Biochemist: The target is benzoquinone methyltransferase from Actinomycetes: MADASSFTGYDGRFDTIVDSTLFHSMPVESREGYLQSIVRAAAPGASYFVLVFDRAAIPEGPINAVTEDELRAAVSKYWIIDEIKPARLYARFPAGFAGMPALLDIREEPNGLQSIGGWLLSAHLG

The starting nanobody, numbered sequentially along its chain, is: QVQLQESGGGLVQPGGSLRLSCAASGTDDNLILLGWYRQAPGKERELVASINNYGIEIYAESVEGRFTISRDNVKNTLYLQMNSLKPEDTAMYYCRDIFRDSWGQGTQVTVSS

The two are predicted to dock like this:
Amino acid sequence: MADASSFTGYDGRFDTIVDSTLFHSMPVESREGYLQSIVRAAAPGASYFVLVFDRAAIPEGPINAVTEDELRAAVSKYWIIDEIKPARLYARFPAGFAGMPALLDIREEPNGLQSIGGWLLSAHLG
Amino acid sequence: QVQLQESGGGLVQPGGSLRLSCAASGTDDNLILLGWYRQAPGKERELVASINNYGIEIYAESVEGRFTISRDNVKNTLYLQMNSLKPEDTAMYYCRDIFRDSWGQGTQVTVSS
């Protein structure tokens, strides 16, 4: 089993690929290898969806959140983007998280969860 | 290569609780992003919750407020506490090392009166 930056997929095994929270969790330098790998694993006409923190909502700290432009620039190299729209991620941040003072666009939710601004990208393979 | 083994599934009545466990082995490296997925009959596999190496938890809207993901980095174990269970939560639940794209074998959760 290969890591997310390394798939073997010569037969196009996946019709739909969903990246929920992986894009902001990997090192930025790993994004290119990851995107190349999922394209190789994708079936003709495959769909690709990304749910990722917005840099405007998390401007500092260890999380590699993205602007719309960064997300578009990275993904459009390999996919035909259908839409990028604002979205909400339901998150809980650990007690004492050093980035908390810099969090913007945050709303309180039940059970101590919070929702925070992000991007939902939809794309397909031409 | 990381190996993942789920446990804790079973039959429970609506409103009940279950706690799933997923033991990870086969690597010395820190696990960057772990998650629980579920697949109900006739449905696509969906993310339920994930937790990264900074402790940030992300939840599907359908389970927010009811489910809690956690991890124990000393034991390399991922947990899912499921409260206020509904028949709609009936599914095979899978543990995944999301960054490495490694999956466990799954554990069945059935919510039925």

Structural biologist: All structures and effects on binding here are computed predictions, not measurements.

Biochemist: True or false: Ser50→Asn, Arg96→His and Asp101→Asn would cost the binder some binding.

Structural biologist: False; it is predicted to gain, and this becomes the parent sequence. The pose shifts, and in CDR2, Asn50 keeps the hydrogen bond to target Thr21 while adding bonds to Ser20. In CDR3, His96 grazes target Val18, and Asn101 meets target Phe14 and bonds to the Thr16 backbone. Better polar pairing may explain the shared gain.

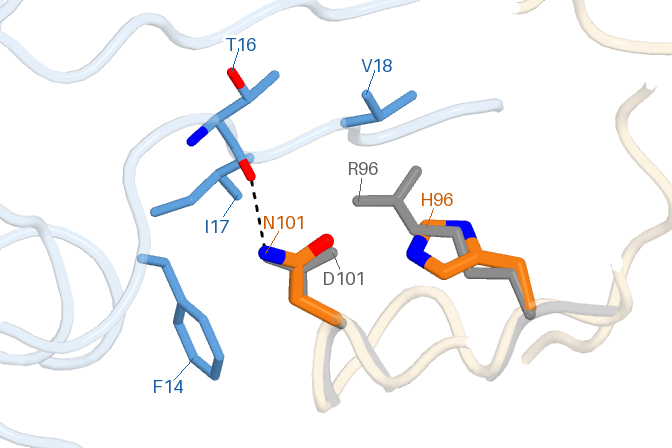
Asp101→Asn and Arg96→His on the new pose, with old side chains gray, new ones orange, and target Phe14, Thr16 and Val18 blue. Here and below, any dashes link polar atoms that lie close in one sampled model; a bond that most other predictions lack is treated as absent in the text.

Biochemist: With Leu33→Gly, Tyr54→Lys and Phe99→Gly, is binding tightened or loosened?

Structural biologist: Greatly loosened, by the look of the prediction, which finds no reliable pose. In the parent sequence, Leu33 and Phe99 cover target Leu22, while Tyr54 rests on target Pro62 and Phe97. Stripping so much hydrophobic surface probably hurts.

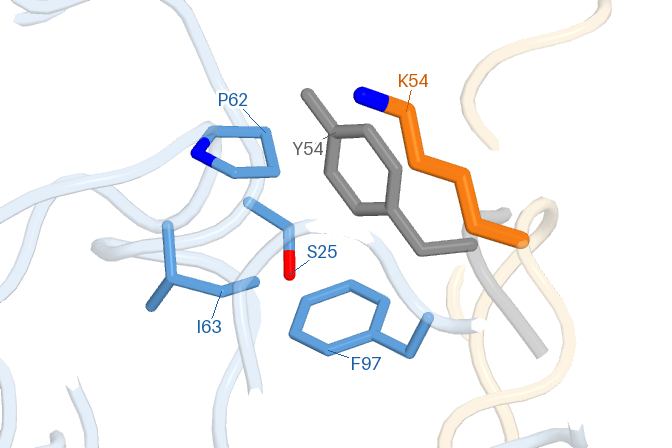
Tyr54→Lys overlaid on the parent pose, near target Pro62 and Phe97.

Biochemist: Do Leu33→Val and Phe99→Gln make this a better binder?

Structural biologist: Yes, as modelled, and both carry forward. Val33 in CDR1 gives up target Thr21, and Gln99 in CDR3 gives up target Phe7, but both still touch target Leu22. These contacts don't explain the improvement.

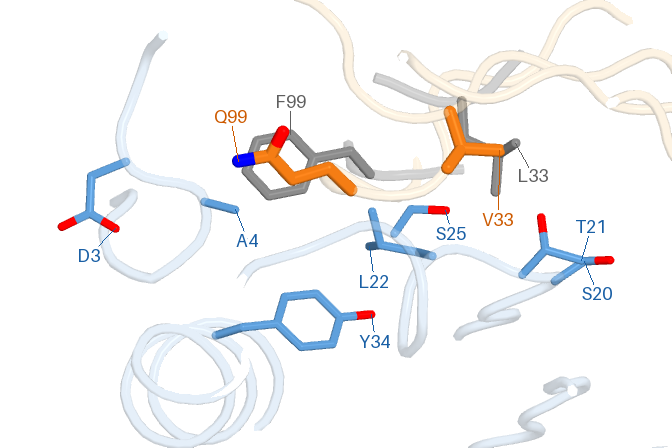
Phe99→Gln and Leu33→Val with target Ala4, Thr21 and Leu22.

Biochemist: Is the variant with Ile58→Tyr and Gln99→Leu worth synthesizing for tighter binding?

Structural biologist: No, it is expected to bind far worse, with no dependable placement. Binder Ile58 nestles among target Thr21, Phe53, Leu89 and Ala91, where a tyrosine ring may not fit, though this round doesn't separate the substitutions.

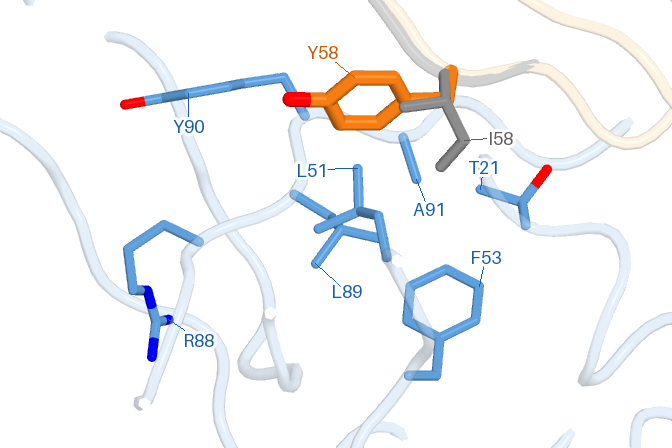
Ile58→Tyr overlaid on the parent pose, among target Thr21, Phe53, Leu89 and Ala91.

Biochemist: Do Asn52→Arg and Ser102→Thr enhance affinity over the parent sequence?

Structural biologist: No, predicted affinity is sharply diminished, and the pose is uncertain. Binder Asn52 hydrogen-bonds to target Ser25, whereas Ser102 only brushes target Tyr10. I suspect the long, charged arginine cannot replace that short polar link.

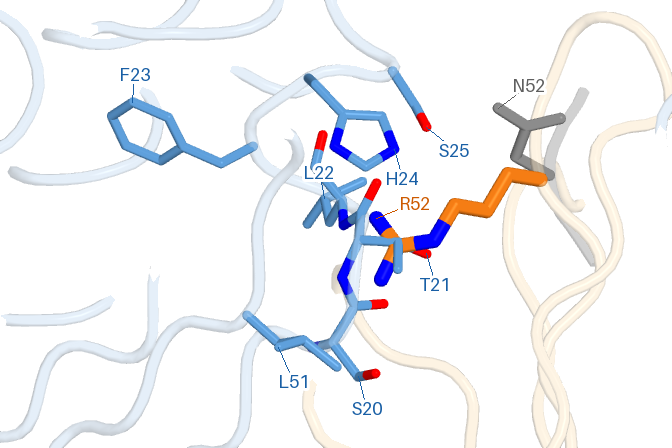
Asn52→Arg overlaid on the parent pose, near target Leu22 and Ser25.

Biochemist: Is the variant with Ile56→Leu and Asn101→Gly worse at binding?

Structural biologist: Yes, far worse in the prediction. The pose shifts, and Leu56 keeps target Phe93 but trades Ile63 for Phe53. Gly101 loses the asparagine's packing against target Phe14 and Ile17 and its bond to the Thr16 backbone, plausibly unmooring CDR3.

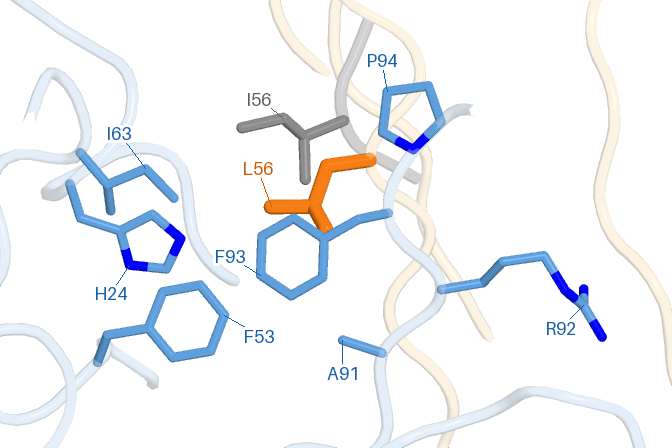
Ile56→Leu with target Phe53, Ile63 and Phe93.

Biochemist: True or false: Val33→Ile and Ile58→Trp would cost some binding.

Structural biologist: True, the predicted loss is large, and no trustworthy pose emerges. Isoleucine adds only a carbon beside target Leu22, so tryptophan crowding target Leu89 and Ala91 seems the likelier cause, echoing tyrosine at that position.

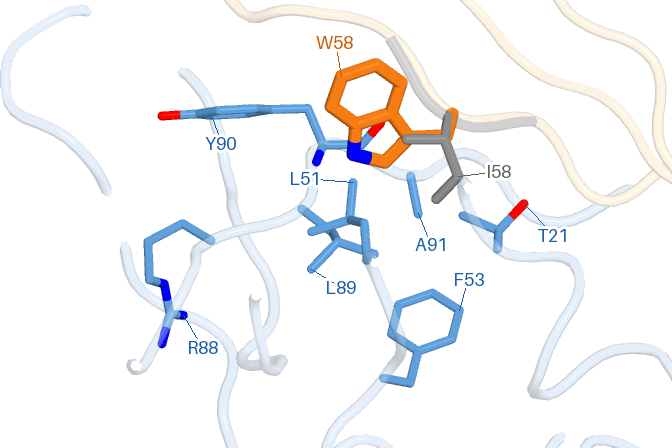
Ile58→Trp overlaid on the parent pose, among target Phe53, Leu89 and Ala91.

Biochemist: Do Ile56→Arg, Glu57→Ser and Tyr59→Lys tighten or loosen binding?

Structural biologist: They loosen it greatly in the model, leaving no convincing pose. In the parent sequence, Ile56 lies against target Ile63 and Phe93, Glu57 forms a salt bridge with target Arg92, and Tyr59 leans on that same arginine. Removing the acid and adding positive charges probably suits neither the greasy patch nor Arg92.

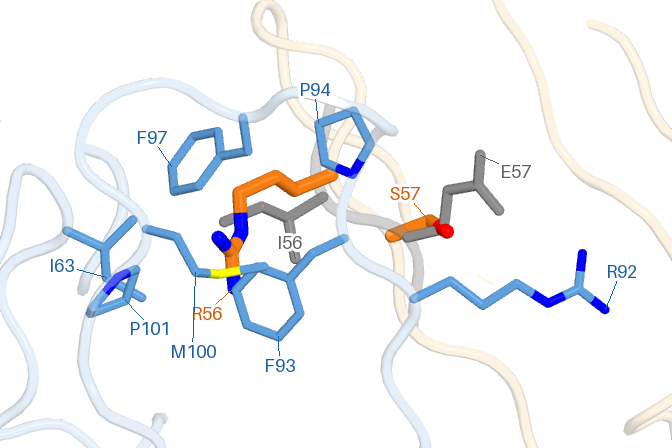
Ile56→Arg and Glu57→Ser overlaid on the parent pose, near target Ile63, Arg92 and Phe93.

Biochemist: Do Val33→Ala and His96→Arg make a better binder?

Structural biologist: No, a much worse one, as computed. Arg96 gains a hydrogen bond to the target's Val18 backbone, but Ala33 scarcely reaches target Leu22, and neighboring binder Ile32 loses its hold on Leu22 and Ser25. The new bond may not repay the lost packing.

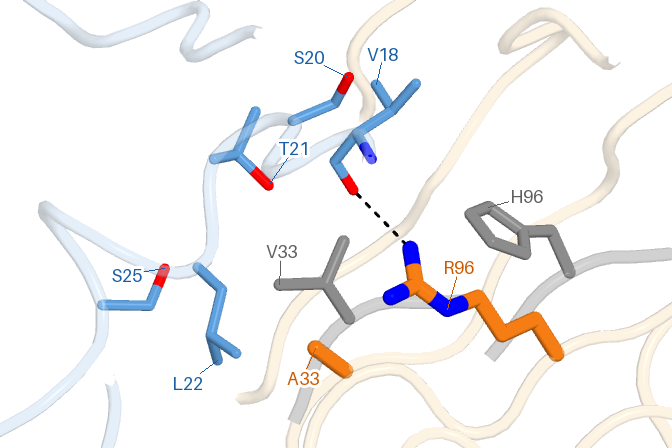
Val33→Ala and His96→Arg with target Val18, Leu22 and Ser25.

Biochemist: Is the variant with Ile58→Val and Ile98→Glu worth making?

Structural biologist: Yes, likely worth it: predicted binding is far better, and it becomes the parent sequence. Val58 keeps target Thr21, Leu89 and Ala91 while releasing Phe53. In CDR3, Glu98 exchanges packing against target Asp19 and Leu22 for a hydrogen bond to the Ser20 backbone, which may prefer a polar partner. Framework Gln1, Val2 and Tyr37 also gain bonds to target Arg13, Tyr10 and Ser20, respectively. Neither substitution can take sole credit.

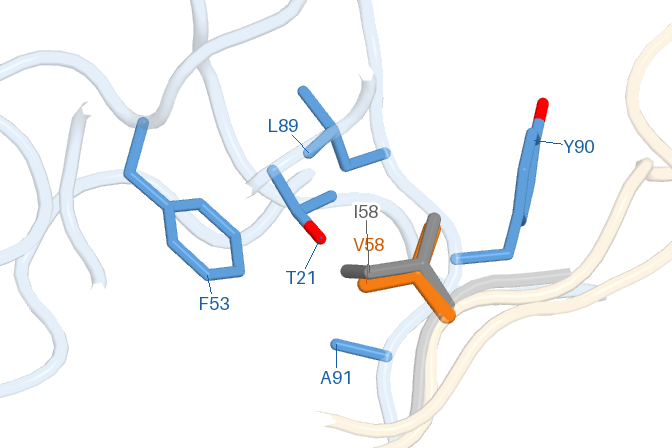
Ile58→Val with target Thr21, Phe53, Leu89 and Ala91.

Biochemist: Do Asn53→Gln and His96→Arg enhance affinity over that parent sequence?

Structural biologist: No, modelled affinity is diminished. Gln53 and Arg96 bond to the target backbone at Ser25 and Val18, respectively, but histidine's packing against Val18 goes, as do binder Gln1's contacts with target Gly9, Tyr10 and Arg13. Those losses may outweigh the new bonds.

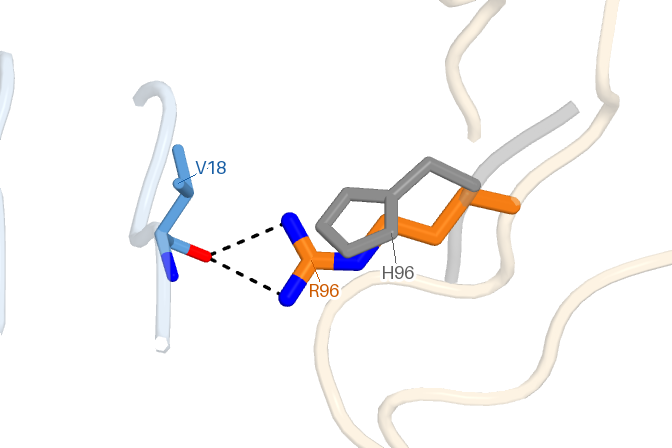
His96→Arg beside target Val18.

Biochemist: Does the variant with Tyr54→Phe and Ile56→Phe bind worse?

Structural biologist: No, it is predicted to be equivalent, so the parent sequence stays. Phe54 keeps target Pro62 but loses Ile63 and Phe97, while Phe56 adds target Pro62 and Pro94 to its contacts. Packing across this hydrophobic patch seems merely redistributed.

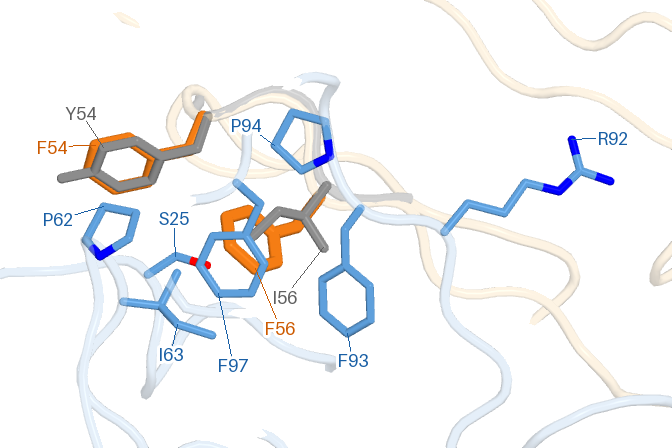
Ile56→Phe and Tyr54→Phe with target Pro62, Ile63, Phe93 and Phe97.

Biochemist: True or false: Val58→Ile, Glu98→Ile and Asn101→Asp would cost some binding.

Structural biologist: True, a great deal is predicted to go. Ile58 touches the same residues as valine, which points toward the CDR3 changes. Ile98 loses the bond to the target's Ser20 backbone, and Asp101 loses those to target Thr16 and Val18, perhaps because aspartate lacks asparagine's hydrogen-bond donor.

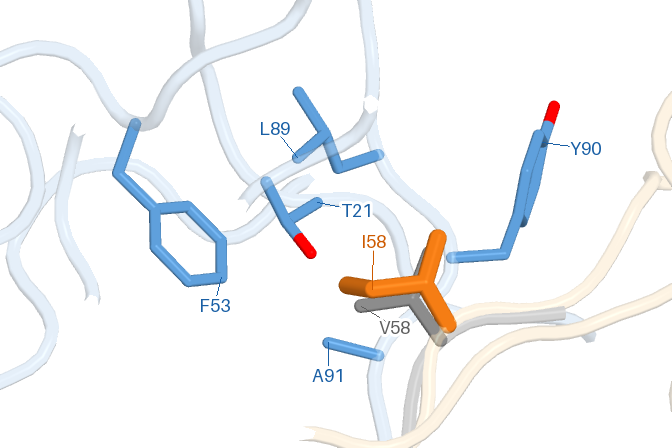
Val58→Ile with target Thr21, Leu89 and Ala91.

Biochemist: With Asn53→Gln and Gln99→Glu, is binding tightened or loosened?

Structural biologist: Seemingly neither, in the prediction, and they aren't kept. Gln53 gains a bond to the target's Ser25 backbone. Glu99 stays against target Leu22 but loses glutamine's bonds to the Ala4 and Ser5 backbone, so the effects may cancel.

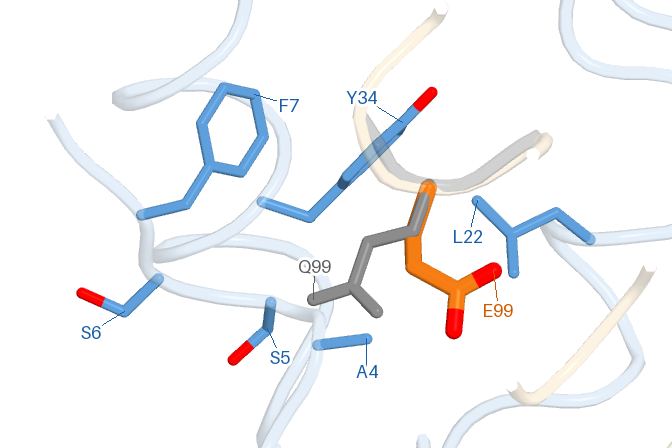
Gln99→Glu with target Ala4, Ser5 and Leu22.

Biochemist: Do Ile56→Val and Tyr59→Arg improve the binder?

Structural biologist: No, computed binding is about the same, and the parent sequence stands. Val56 retains target Phe93 and Phe97 but loses Ile63. Arg59 brings a like charge near target Arg92, yet keeps its backbone pairing with target Tyr90, which may matter more than the side chain.

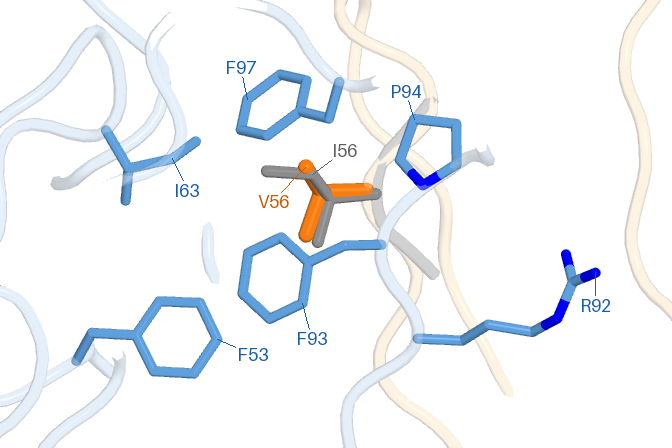
Ile56→Val with target Ile63, Phe93 and Phe97.

Biochemist: Is the variant with Asn52→Asp and Gln99→Leu worth synthesizing?

Structural biologist: Probably not; predicted binding looks unchanged, so neither carries forward. Asp52 loses the hydrogen bond to target Ser25, while Leu99 swaps its bonds to the target backbone for packing against Phe7 and Tyr34. That packing, and a regained salt bridge from binder Glu57 to target Arg92, may compensate.

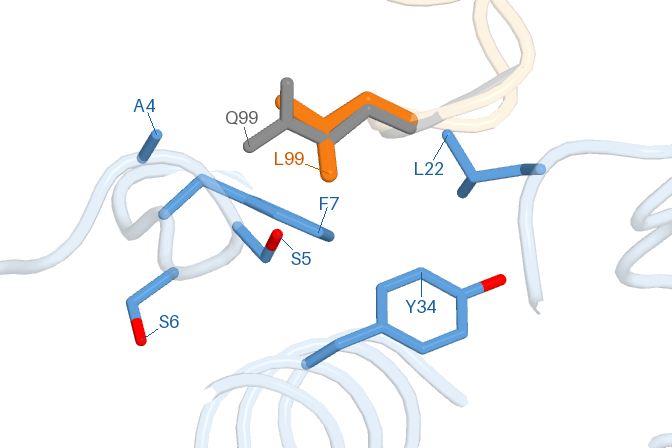
Gln99→Leu with target Phe7, Leu22 and Tyr34.

Biochemist: Do Val33→Tyr, Asn52→Arg and Tyr54→Leu enhance affinity?

Structural biologist: No, expected affinity falls steeply, with no credible pose. Tyrosine and arginine may crowd target Leu22 and Ser25, where the smaller Val33 and Asn52 fit, and leucine replaces a ring lying against target Pro62, Ile63 and Phe97. Both rounds containing Arg52 fare badly, though neither isolates it.

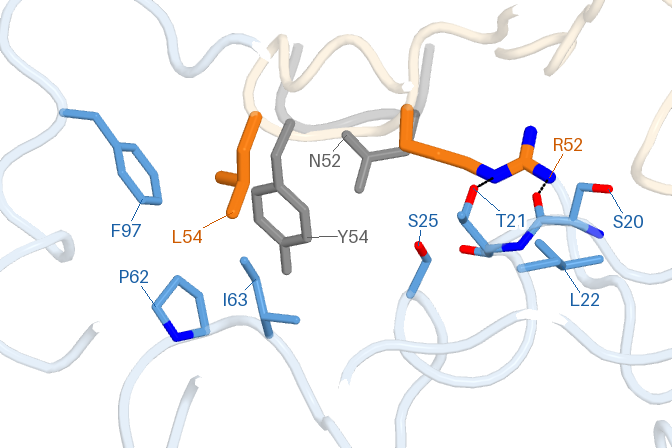
Tyr54→Leu and Asn52→Arg overlaid on the parent pose, near target Ser25, Pro62 and Phe97.

Biochemist: Is the variant with Tyr59→Trp and Gln99→Phe worse than the parent sequence?

Structural biologist: No, it is modelled as equivalent, and isn't adopted. Trp59 loses contact with target Arg92 but preserves the backbone pairing with Tyr90. Phe99 gives up hydrogen bonds and spreads onto target Ser6, Phe7 and Tyr34, apparently an even trade.

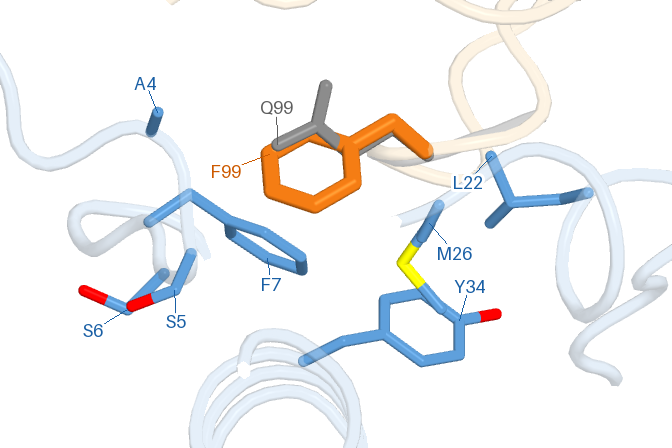
Gln99→Phe with target Ser6, Phe7, Leu22 and Tyr34.

Biochemist: Which design comes out best overall?

Structural biologist: The one carrying Leu33→Val, Ser50→Asn, Ile58→Val, Arg96→His, Ile98→Glu, Phe99→Gln and Asp101→Asn. It has a confidently modelled interface and is predicted to bind far better than the start: QVQLQESGGGLVQPGGSLRLSCAASGTDDNLIVLGWYRQAPGKERELVANINNYGIEVYAESVEGRFTISRDNVKNTLYLQMNSLKPEDTAMYYCHDEQRNSWGQGTQVTVSS

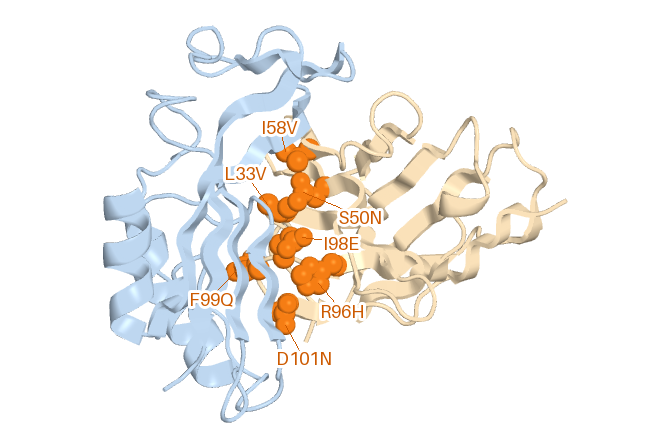
The final complex, with the target pale blue, the binder pale orange and side chains that differ from the start as orange spheres.

Biochemist: What does this target want from a binder?

Structural biologist: The predictions favor polar partners along target residues 16 to 21: binder Asn50, Glu98 and Asn101 all bond to the backbone there, with His96 resting on target Val18. They also favor a compact hydrophobic residue such as Val33 against target Leu22.

In CDR2, they favor an aromatic at 54 and a hydrophobic side chain at 56 for the patch around target Pro62, Ile63, Phe93 and Phe97, plus a small branched residue at 58. The backbones of binder 57 and 59 pair with target Arg92 and Tyr90. Side chains at binder 59 and 99 can vary considerably.

Because substitutions come in groups, individual preferences remain inferences. Still, the predictions argue against large rings at binder 58, arginine at 52, 56 or 96, very small or aromatic residues at 33, and giving up the hydrogen-bonding side chains at 98 and 101.